Interviewer: What surface does the binder cover?

Designer: A patch of Endonuclease III from a Chloroflexota bacterium, where several helices and a loop present charged and hydrophobic side chains. All structures and binding effects here are computed predictions, with nothing measured in a laboratory.

Interviewer: The target sequence is: MPRKTELSQRVRATDKILVRVFGNPQLQGGDPVEALVGCILSQATTDAQSDAAYDALIAKYPTWGKLRDARVTDIARVIRASGLANDKARYIKHALQFIERERGKINLDFLNAMGTADARKWLMQMQGVGPKTASIVLLFAQKRPVFPVDTHVHRVTRRLGWISEKTSAEQAHELLEAQIPPKRYYALHVNLIRLGREICRAQNPRCAICPLKDLCAYFQRTQ

The starting nanobody, numbered sequentially rather than by an antibody scheme, is: QVQLQESGGGLVQAGGSLRLSCAASGRISRGSMVGWFRQAPGTEREFVAAIFRRWGITYYADSVKGRFTISIDKAKNTVYLQMNSLKPEDTAVYYCAASEEWSNLGEFEYWGQGTQVTVSS

A model of the two together, with the target as the first chain:
């Protein structure tokens, strides 16, 4: 347990430093159906391509009902730039149909009455919705106490020494949740992504300007 | 090619409220960040508030937390700054700014012409 306590202290120190550098982001929450559709579009593509695909989709189908009723081939054409467009179009349409069949309307607010584990299992019944997509929907739309591990978070937390070099993203989610105060999940997640995009890059990390040098195993190892 | 137009500025007594609007004439993408900055005469421009559209993540300067609220109306392509409990030190020209990417708060690419807010004691 002493190593968990020491890691927890390093996590909290890191969080304070990142708040000073990037601010303390506040999460307003949002429509979980929007978050779900956005996450499906983001699979195996860039943020720019998935954002453009989402904007095109909503411009053509301004309600979830209209999107549900669209033909898969027409949806795929609209989102072609996102890649995997046929699969994504099928997943989106089937998700909207599933939600309506199970709940009578295209709305996910009922998940608020469920425990987090049950809500995650419910979301994962939909084809194309894995653990990562479910966790993102629960965190960002409903402010639930989950900590998603994307490629930036995975890379940065490995380099900081919070998880081992061999820890998978799936394994990392549970390990990191144990060390981070639940009230800090979304702000720390956001700030770790910003660090990973701007400073702790996959190629040529900018360690010389990194505010976490004194807390970073990678930096100490690579001197 | 985003053009930004602020409105809603004016003269208000201390303790009063104003709501600033920022209408965009071009597409504000889901991945965009939109913010408000202000500049009083003889001072440097300072950050006020920003919102990252994709996730609805908001940021506030310490001097305005609890008094100002940033929000977005996606259908109208408009960002708002609700300013409550106004103080004379809030007097400034307020600028709307946007970036097509989630960027550092000082690296916005598009700027409006500004709207004057004057808070009298």
């Amino acid at each position: 347990m002493p190593r968990k306590t020491e890691l927890s202290q390093r996590v909290r120190a890191t969080d304070k430093i990142l708040v000073r550098v990037f601010g303390n982001p506040q999460l307003q929450g949002g429509d979980p159906v929007e978050a779900l559709v956005g996450c499906i579009l983001s699979q195996a593509t860039t943020d720019a391509q998935s954002d453009a695909a989402y904007d095109a989709l909503i411009a053509k189908y301004p309600t979830w009902g209209k999107l549900r009723d669209a033909r898969v081939t027409d949806i795929a054409r609209v989102i072609r730039a996102s890649g995997l467009a046929n699969d994504k179009a099928r997943y989106i349409k089937h998700a909207l149909q599933f939600i309506e069949r199970e709940r009578g309307k295209i709305n996910l607010d009922f998940l608020n009455a469920m425990g987090t584990a049950d809500a995650r299992k419910w979301l994962m019944q939909m084809q194309g919705v894995g653990p990562k997509t479910a966790s993102i929907v629960l965190l960002f739309a409903q402010k639930r106490p989950v900590f998603p591990v994307d490629t930036h978070v995975h890379r940065v937390t490995r380099r900081l020494g919070w998880i081992s070099e061999k820890t998978s993203a799936e394994q990392a989610h549970e390990l990191l949740e144990a060390q981070i105060p639940p009230k800090r999940y979304y702000a720390l997640h956001v700030n770790l992504i910003r660090l990973g995009r701007e400073i702790c890059r996959a190629q040529n990390p900018r360690c010389a300007i990194c505010p976490l040098k004194d807390l970073c195993a990678y930096f100490q190892r690579t001197q | 090619q985003v053009q930004l137009q602020e409105s809603g500025g004016g003269l208000v007594q201390a303790g009063g409220s104003l709501r600033l609007s920022c209408a965009a004439s071009g597409r504000i993408s889901r991945g965009s960040m939109v913010g408000w900055f202000r500049q009083a005469p003889g001072t440097e421009r300072e950050f006020v508030a920003a919102i990252f559209r994709r996730w609805g993540i908001t940021y506030y300067a310490d001097s305005v937390k609890g008094r100002f609220t940033i929000s977005i109306d996606k259908a109208k392509n408009t960002v708002y700054l609700q300013m409550n409990s106004l103080k004379p030190e809030d007097t400034a020209v307020y600028y709307c700014a946007a970036s097509e990417e989630w960027s550092n708060l000082g690296e916005f690419e598009y700027w409006g012409q500004g709207t004057q807010v004057t808070v009298s004691s």

What does W102V do in the binder's CDR3?

Designer: Predicted binding is weaker. Valine is much smaller than tryptophan, but neither this design nor the start has a reliable pose, so contacts cannot explain the drop.

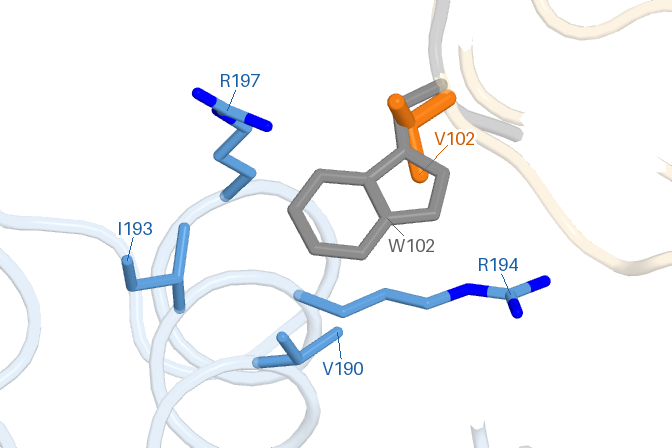
W102V beside target Val190, Ile193, Arg194 and Arg197, with the old side chain gray, the new one orange and target residues blue. The close-ups each come from a single predicted structure, whose polar contacts are dashed; some don't hold up in repeat predictions, and the text doesn't count them.

Interviewer: And W102E?

Designer: It also weakens predicted binding. An acid replaces the aromatic ring, and the binder's placement stays uncertain.

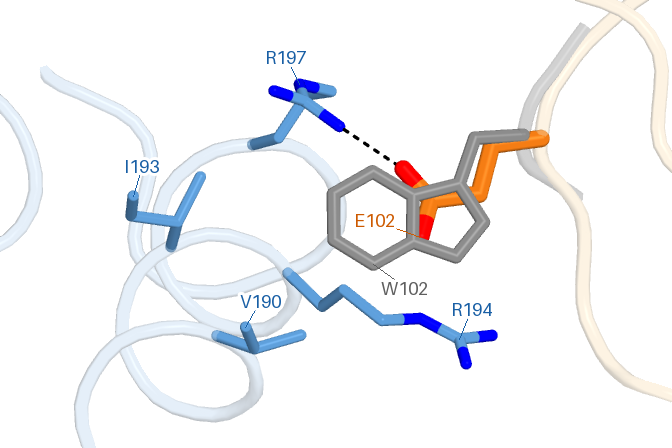
W102E with target Val190, Ile193, Arg194 and Arg197.

Interviewer: What about G31Y in CDR1?

Designer: Binding is predicted to be weaker. Tyrosine adds bulk where glycine allowed flexibility, but no dependable pose shows whether that matters.

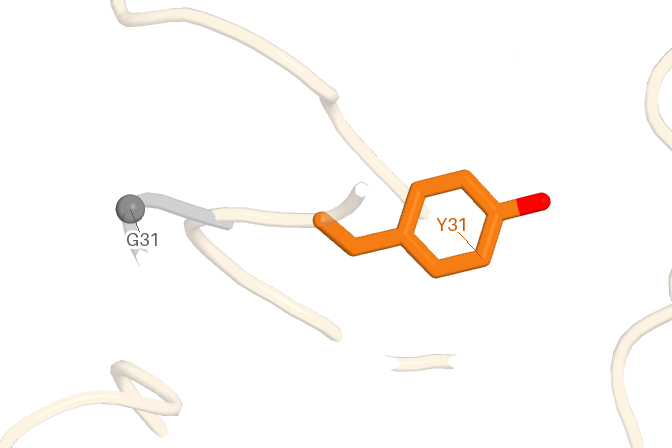
G31Y, with the old binder laid onto the new pose and no target residue close enough to draw.

Interviewer: How does Y59D fare in CDR2?

Designer: Predicted binding weakens. A ring gives way to a short acid, again without trustworthy contacts to interpret.

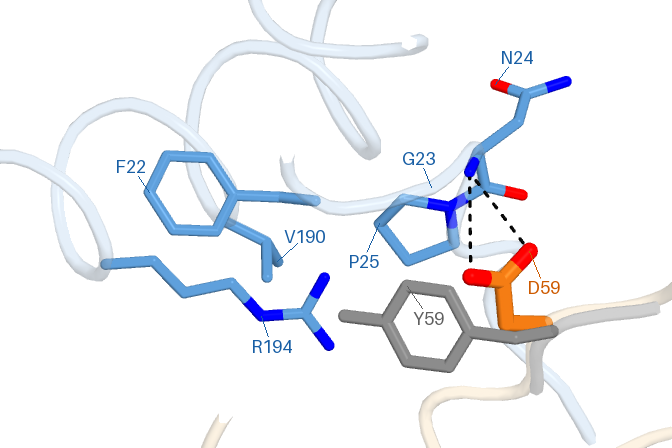
Y59D with target Phe22, Pro25, Val190 and Arg194.

Interviewer: Suppose G31R is paired with N104Q in CDR3?

Designer: The pair gives weaker predicted binding. It adds a positive charge and lengthens an amide, but the pose is unresolved and the effects cannot be separated.

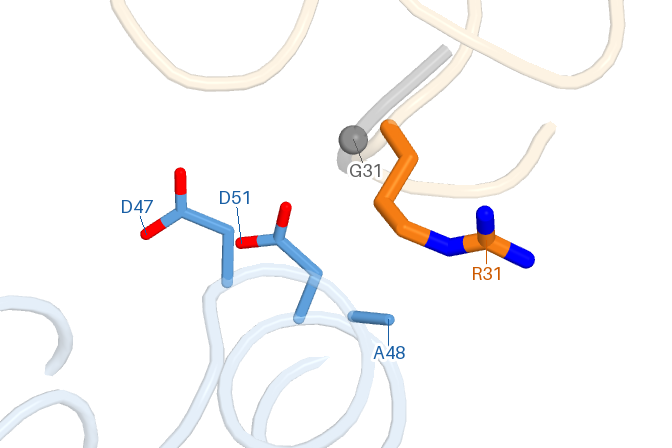
G31R with target Asp47, Ala48 and Asp51.

Interviewer: And W55M in CDR2 with W102Q?

Designer: Predicted binding is weaker with both tryptophans replaced by flexible chains. This design has no settled pose either, so the start remains the current lead.

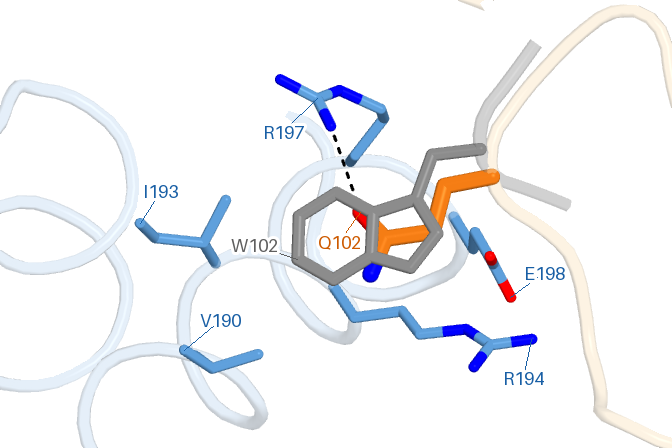
W102Q with target Val190, Ile193, Arg194, Arg197 and Glu198.

Interviewer: What happens with R54K in CDR2?

Designer: Predicted binding is stronger, and a credible pose appears. The binder's Lys54 forms salt bridges with target Asp47 and Asp51 and rests against Asp51. A positive charge suits these acids, though arginine is positive too, so lysine's smaller tip may simply fit better. This becomes the current lead.

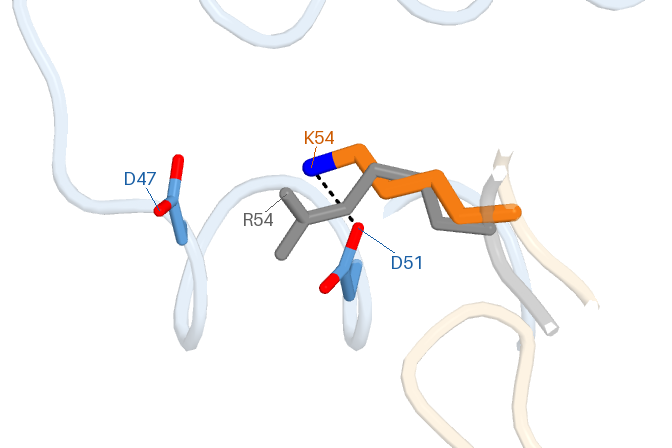
R54K with target Asp47 and Asp51.

Interviewer: On that design, what does S103G do in CDR3?

Designer: Predicted binding is about the same. The binder's Ser103 only grazes target Arg194, whereas glycine makes a backbone hydrogen bond to it, and binder Trp102 gains contact with target Ile193. Those additions bring no clear benefit, so serine stays.

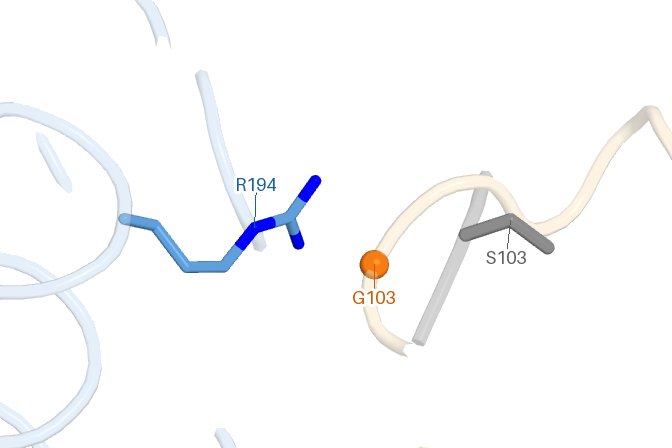
S103G with target Arg194.

Interviewer: What about W102E, now alongside Lys54?

Designer: The prediction is weaker binding. The binder's Trp102 lies against target Val190 and Arg194, and glutamate trades that for a salt bridge with target Arg197. Binder Trp55 also shifts from target Ile193 toward Ala35 and Ile136. An exposed charge pair seems a poor substitute for the ring's broad packing.

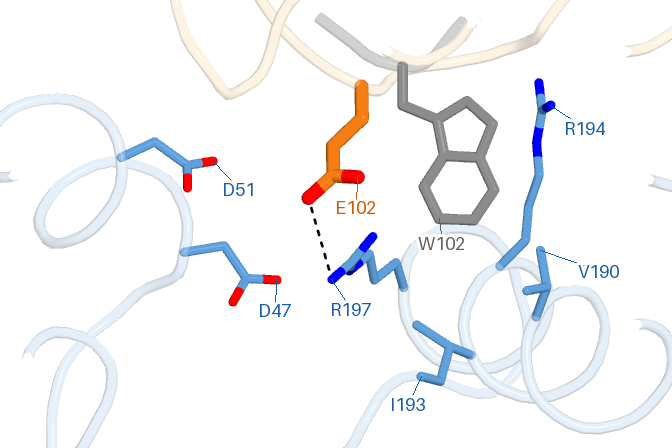
W102E with target Val190, Ile193, Arg194 and Arg197.

Interviewer: And Y59E?

Designer: Predicted binding is far weaker, and the pose becomes unreliable. In the current lead, binder Tyr59 rests on target Pro25. Aromatic rings stack well on proline, which may explain why both acids tried here fare poorly.

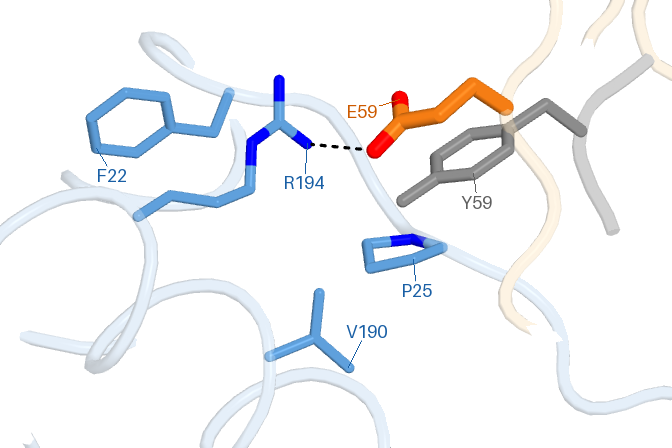
Y59E with target Phe22, Pro25, Val190 and Arg194.

Interviewer: How about W55F together with W102D?

Designer: Together they make predicted binding far weaker, with no dependable placement. In the current lead, binder Trp55 meets target Phe140 and Ile193, while Trp102 covers target Val190 and Arg194. Shrinking one ring and replacing the other with an acid probably strips away hydrophobic contact, though each edit's share is unknown.

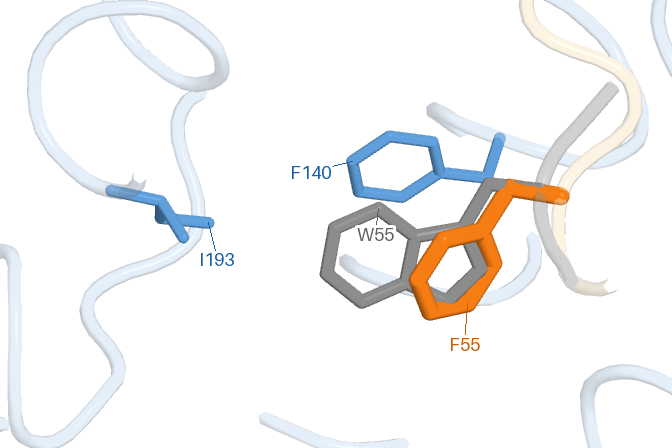
W55F laid onto the earlier design's pose, with target Phe140 and Ile193.

Interviewer: What comes of R30F in CDR1 with G56N in CDR2?

Designer: Stronger predicted binding. The binder's Arg30 makes salt bridges with target Glu34 and Asp51 and touches Tyr54. Phenylalanine instead packs against all three and target Gly38, keeping the backbone hydrogen bond to target Asp55. Binder Asn56 retains the backbone pairing with target Gln28 and adds a hydrogen bond to the backbone of target Gly29.

Elsewhere, binder Trp102 gains target Ile193, while Lys54 loses its bridge to target Asp47 and its packing on Asp51. The ring may fill the hollow by Gly38 well, but neither edit can be credited alone. Both join the current lead.

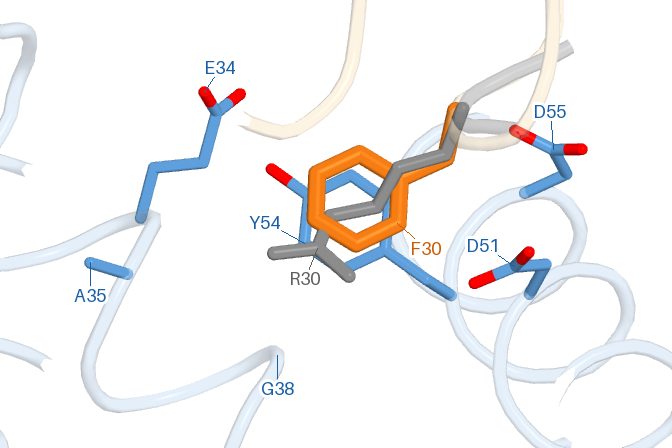
R30F with target Glu34, Gly38, Asp51, Tyr54 and Asp55.

Interviewer: Then R53Q in CDR2, combined with S103G?

Designer: Predicted binding becomes far weaker. The binder's Arg53 bridges to target Glu34, while neutral glutamine finds no lasting partner. Ser103, in this lead, has a backbone hydrogen bond to target Arg194, but glycine only brushes Arg194 and Glu198. Binder Phe30 loses target Asp51 and binder Ile70 loses its backbone bond to target Gln28, although binder Ser29 gains a hydrogen bond to target Asp55. Since S103G alone made little difference earlier, I suspect the lost salt bridge, but that was a different background.

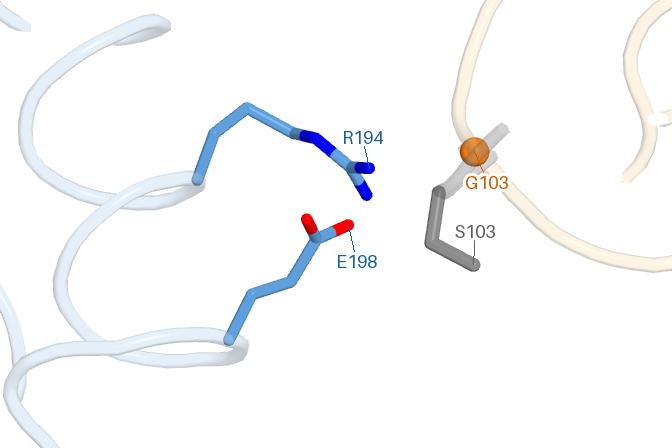
S103G with target Arg194 and Glu198.

Interviewer: What does N56Y change?

Designer: It strengthens predicted binding. The binder's Tyr56 keeps the backbone pairing with target Gln28. In place of asparagine's bond to target Gly29, it lies across Gly29 and Gly30 and hydrogen-bonds to target Glu34. Glycines leave the backbone exposed, which plausibly suits a flat ring. Framework Lys74 of the binder also gains a salt bridge with target Asp31. The current lead takes this edit.

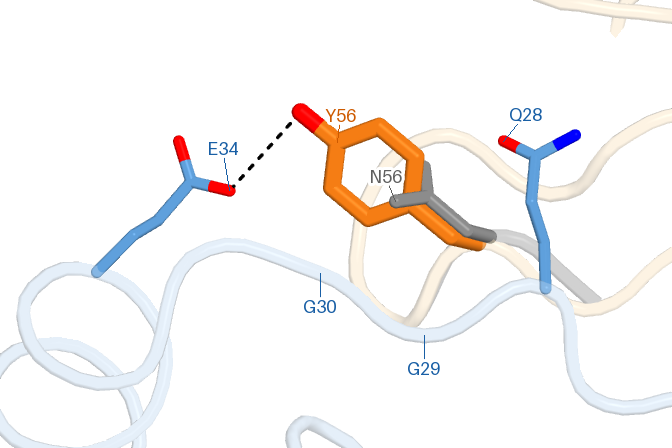
N56Y with target Gln28, Gly29, Gly30 and Glu34.

Interviewer: And S29T in CDR1 with R53K?

Designer: Binding is predicted to be far weaker. Binder residue 29 hardly reaches target Asp55 as either serine or threonine. Lys53 loses arginine's bridge to target Glu34 and merely skims Asp55. Binder Phe30 also comes away from target Glu34 and Gly38, and Lys74 from target Asp31. Charge alone seems insufficient at 53, where arginine's reach and forked tip may matter, although S29T could contribute.

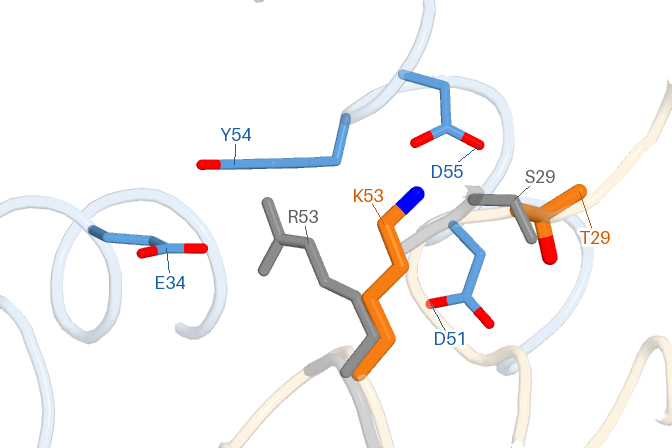
R53K and S29T with target Glu34, Asp51, Tyr54 and Asp55.

Interviewer: How does W102R fare?

Designer: Predicted binding is weaker. The binder's Trp102 packs against target Val190 and Arg194, with a backbone hydrogen bond to the latter, whereas arginine keeps only a faint touch on Val190. Nearby target arginines may repel it, but valine and glutamate also do poorly here, so losing the large ring is the likelier common cause.

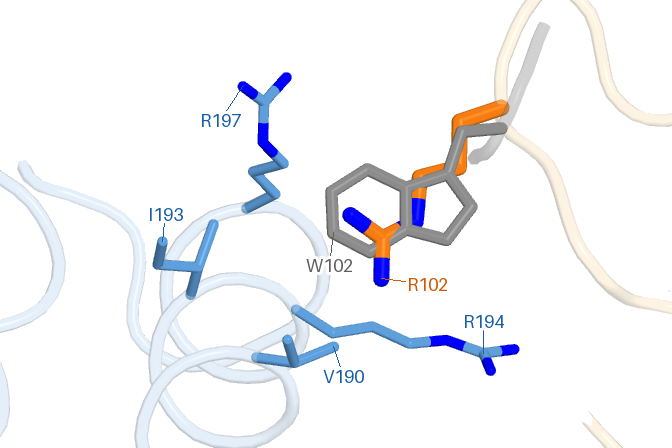
W102R with target Val190, Ile193, Arg194 and Arg197.

Interviewer: What about T58A in CDR2?

Designer: Predicted binding is stronger. The binder's Ala58 keeps the backbone pairing with target Gln26 and the packing on Gln28, but lacks threonine's extra hydrogen bond to the Gln26 backbone. In the binder framework, Tyr60 gains a hydrogen bond to target Gln28 and Thr69 settles against it, while Trp102 reaches target Arg197. Binder Tyr56 loses its bond to target Glu34, and Ile70 its backbone bond to Gln28. The smaller side chain may let the surfaces reseat, though these mixed changes do not fully explain the gain. The edit is kept.

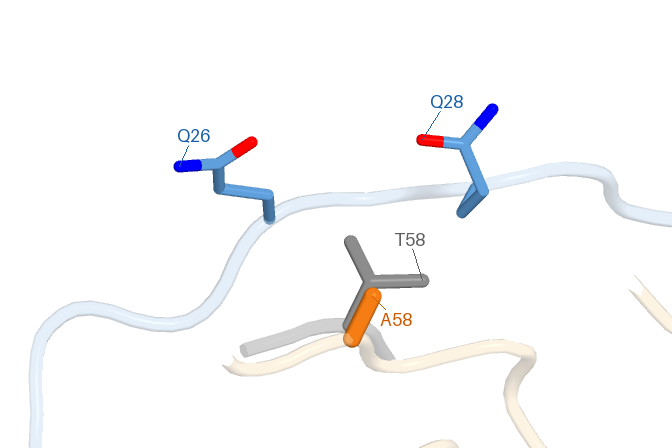
T58A with target Gln26 and Gln28.

Interviewer: Which design is best overall?

Designer: That one, carrying R30F, R54K, G56Y and T58A. Its predicted binding is far stronger than the start's, and its interface is modelled with confidence. Its sequence is: QVQLQESGGGLVQAGGSLRLSCAASGRISFGSMVGWFRQAPGTEREFVAAIFRKWYIAYYADSVKGRFTISIDKAKNTVYLQMNSLKPEDTAVYYCAASEEWSNLGEFEYWGQGTQVTVSS

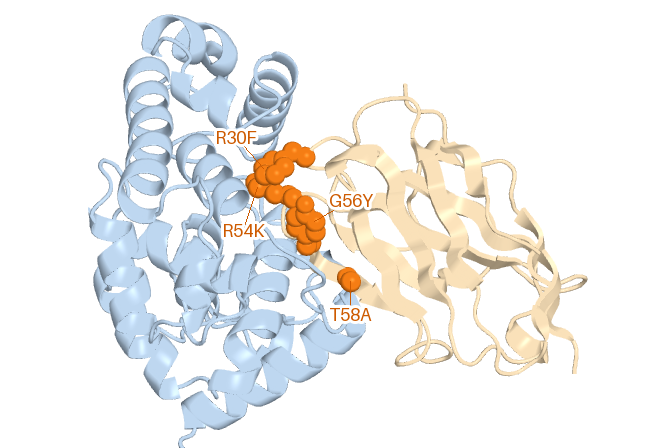
The whole final complex, with the target pale blue, the binder pale orange and side chains that differ from the start as orange spheres.

Interviewer: So what does this target want from a binder?

Designer: The predictions favor positive side chains facing the target's acids: binder Arg53 at Glu34, Lys54 at Asp51, and Lys74 at Asp31 and Glu34. Arginine and lysine do not appear interchangeable at 53 or 54.

They also favor aromatic rings: binder Phe30 by target Gly38 and Tyr54, Trp55 on Ala35 and Phe140, Tyr56 over Gly29 and Gly30, Tyr59 on Pro25, and Trp102 across Val190, Ile193, Arg194 and Arg197. Hydrophobic Ile57 of the binder meets target Pro25, Phe140 and Val190. Binder positions 56 and 58 pair their backbones with target Gln28 and Gln26, with small alanine preferred to threonine at 58.

The predictions argue against acids at binder position 59, small or charged replacements for Trp102 and, less certainly because those edits came in pairs, giving up Arg53 or Trp55.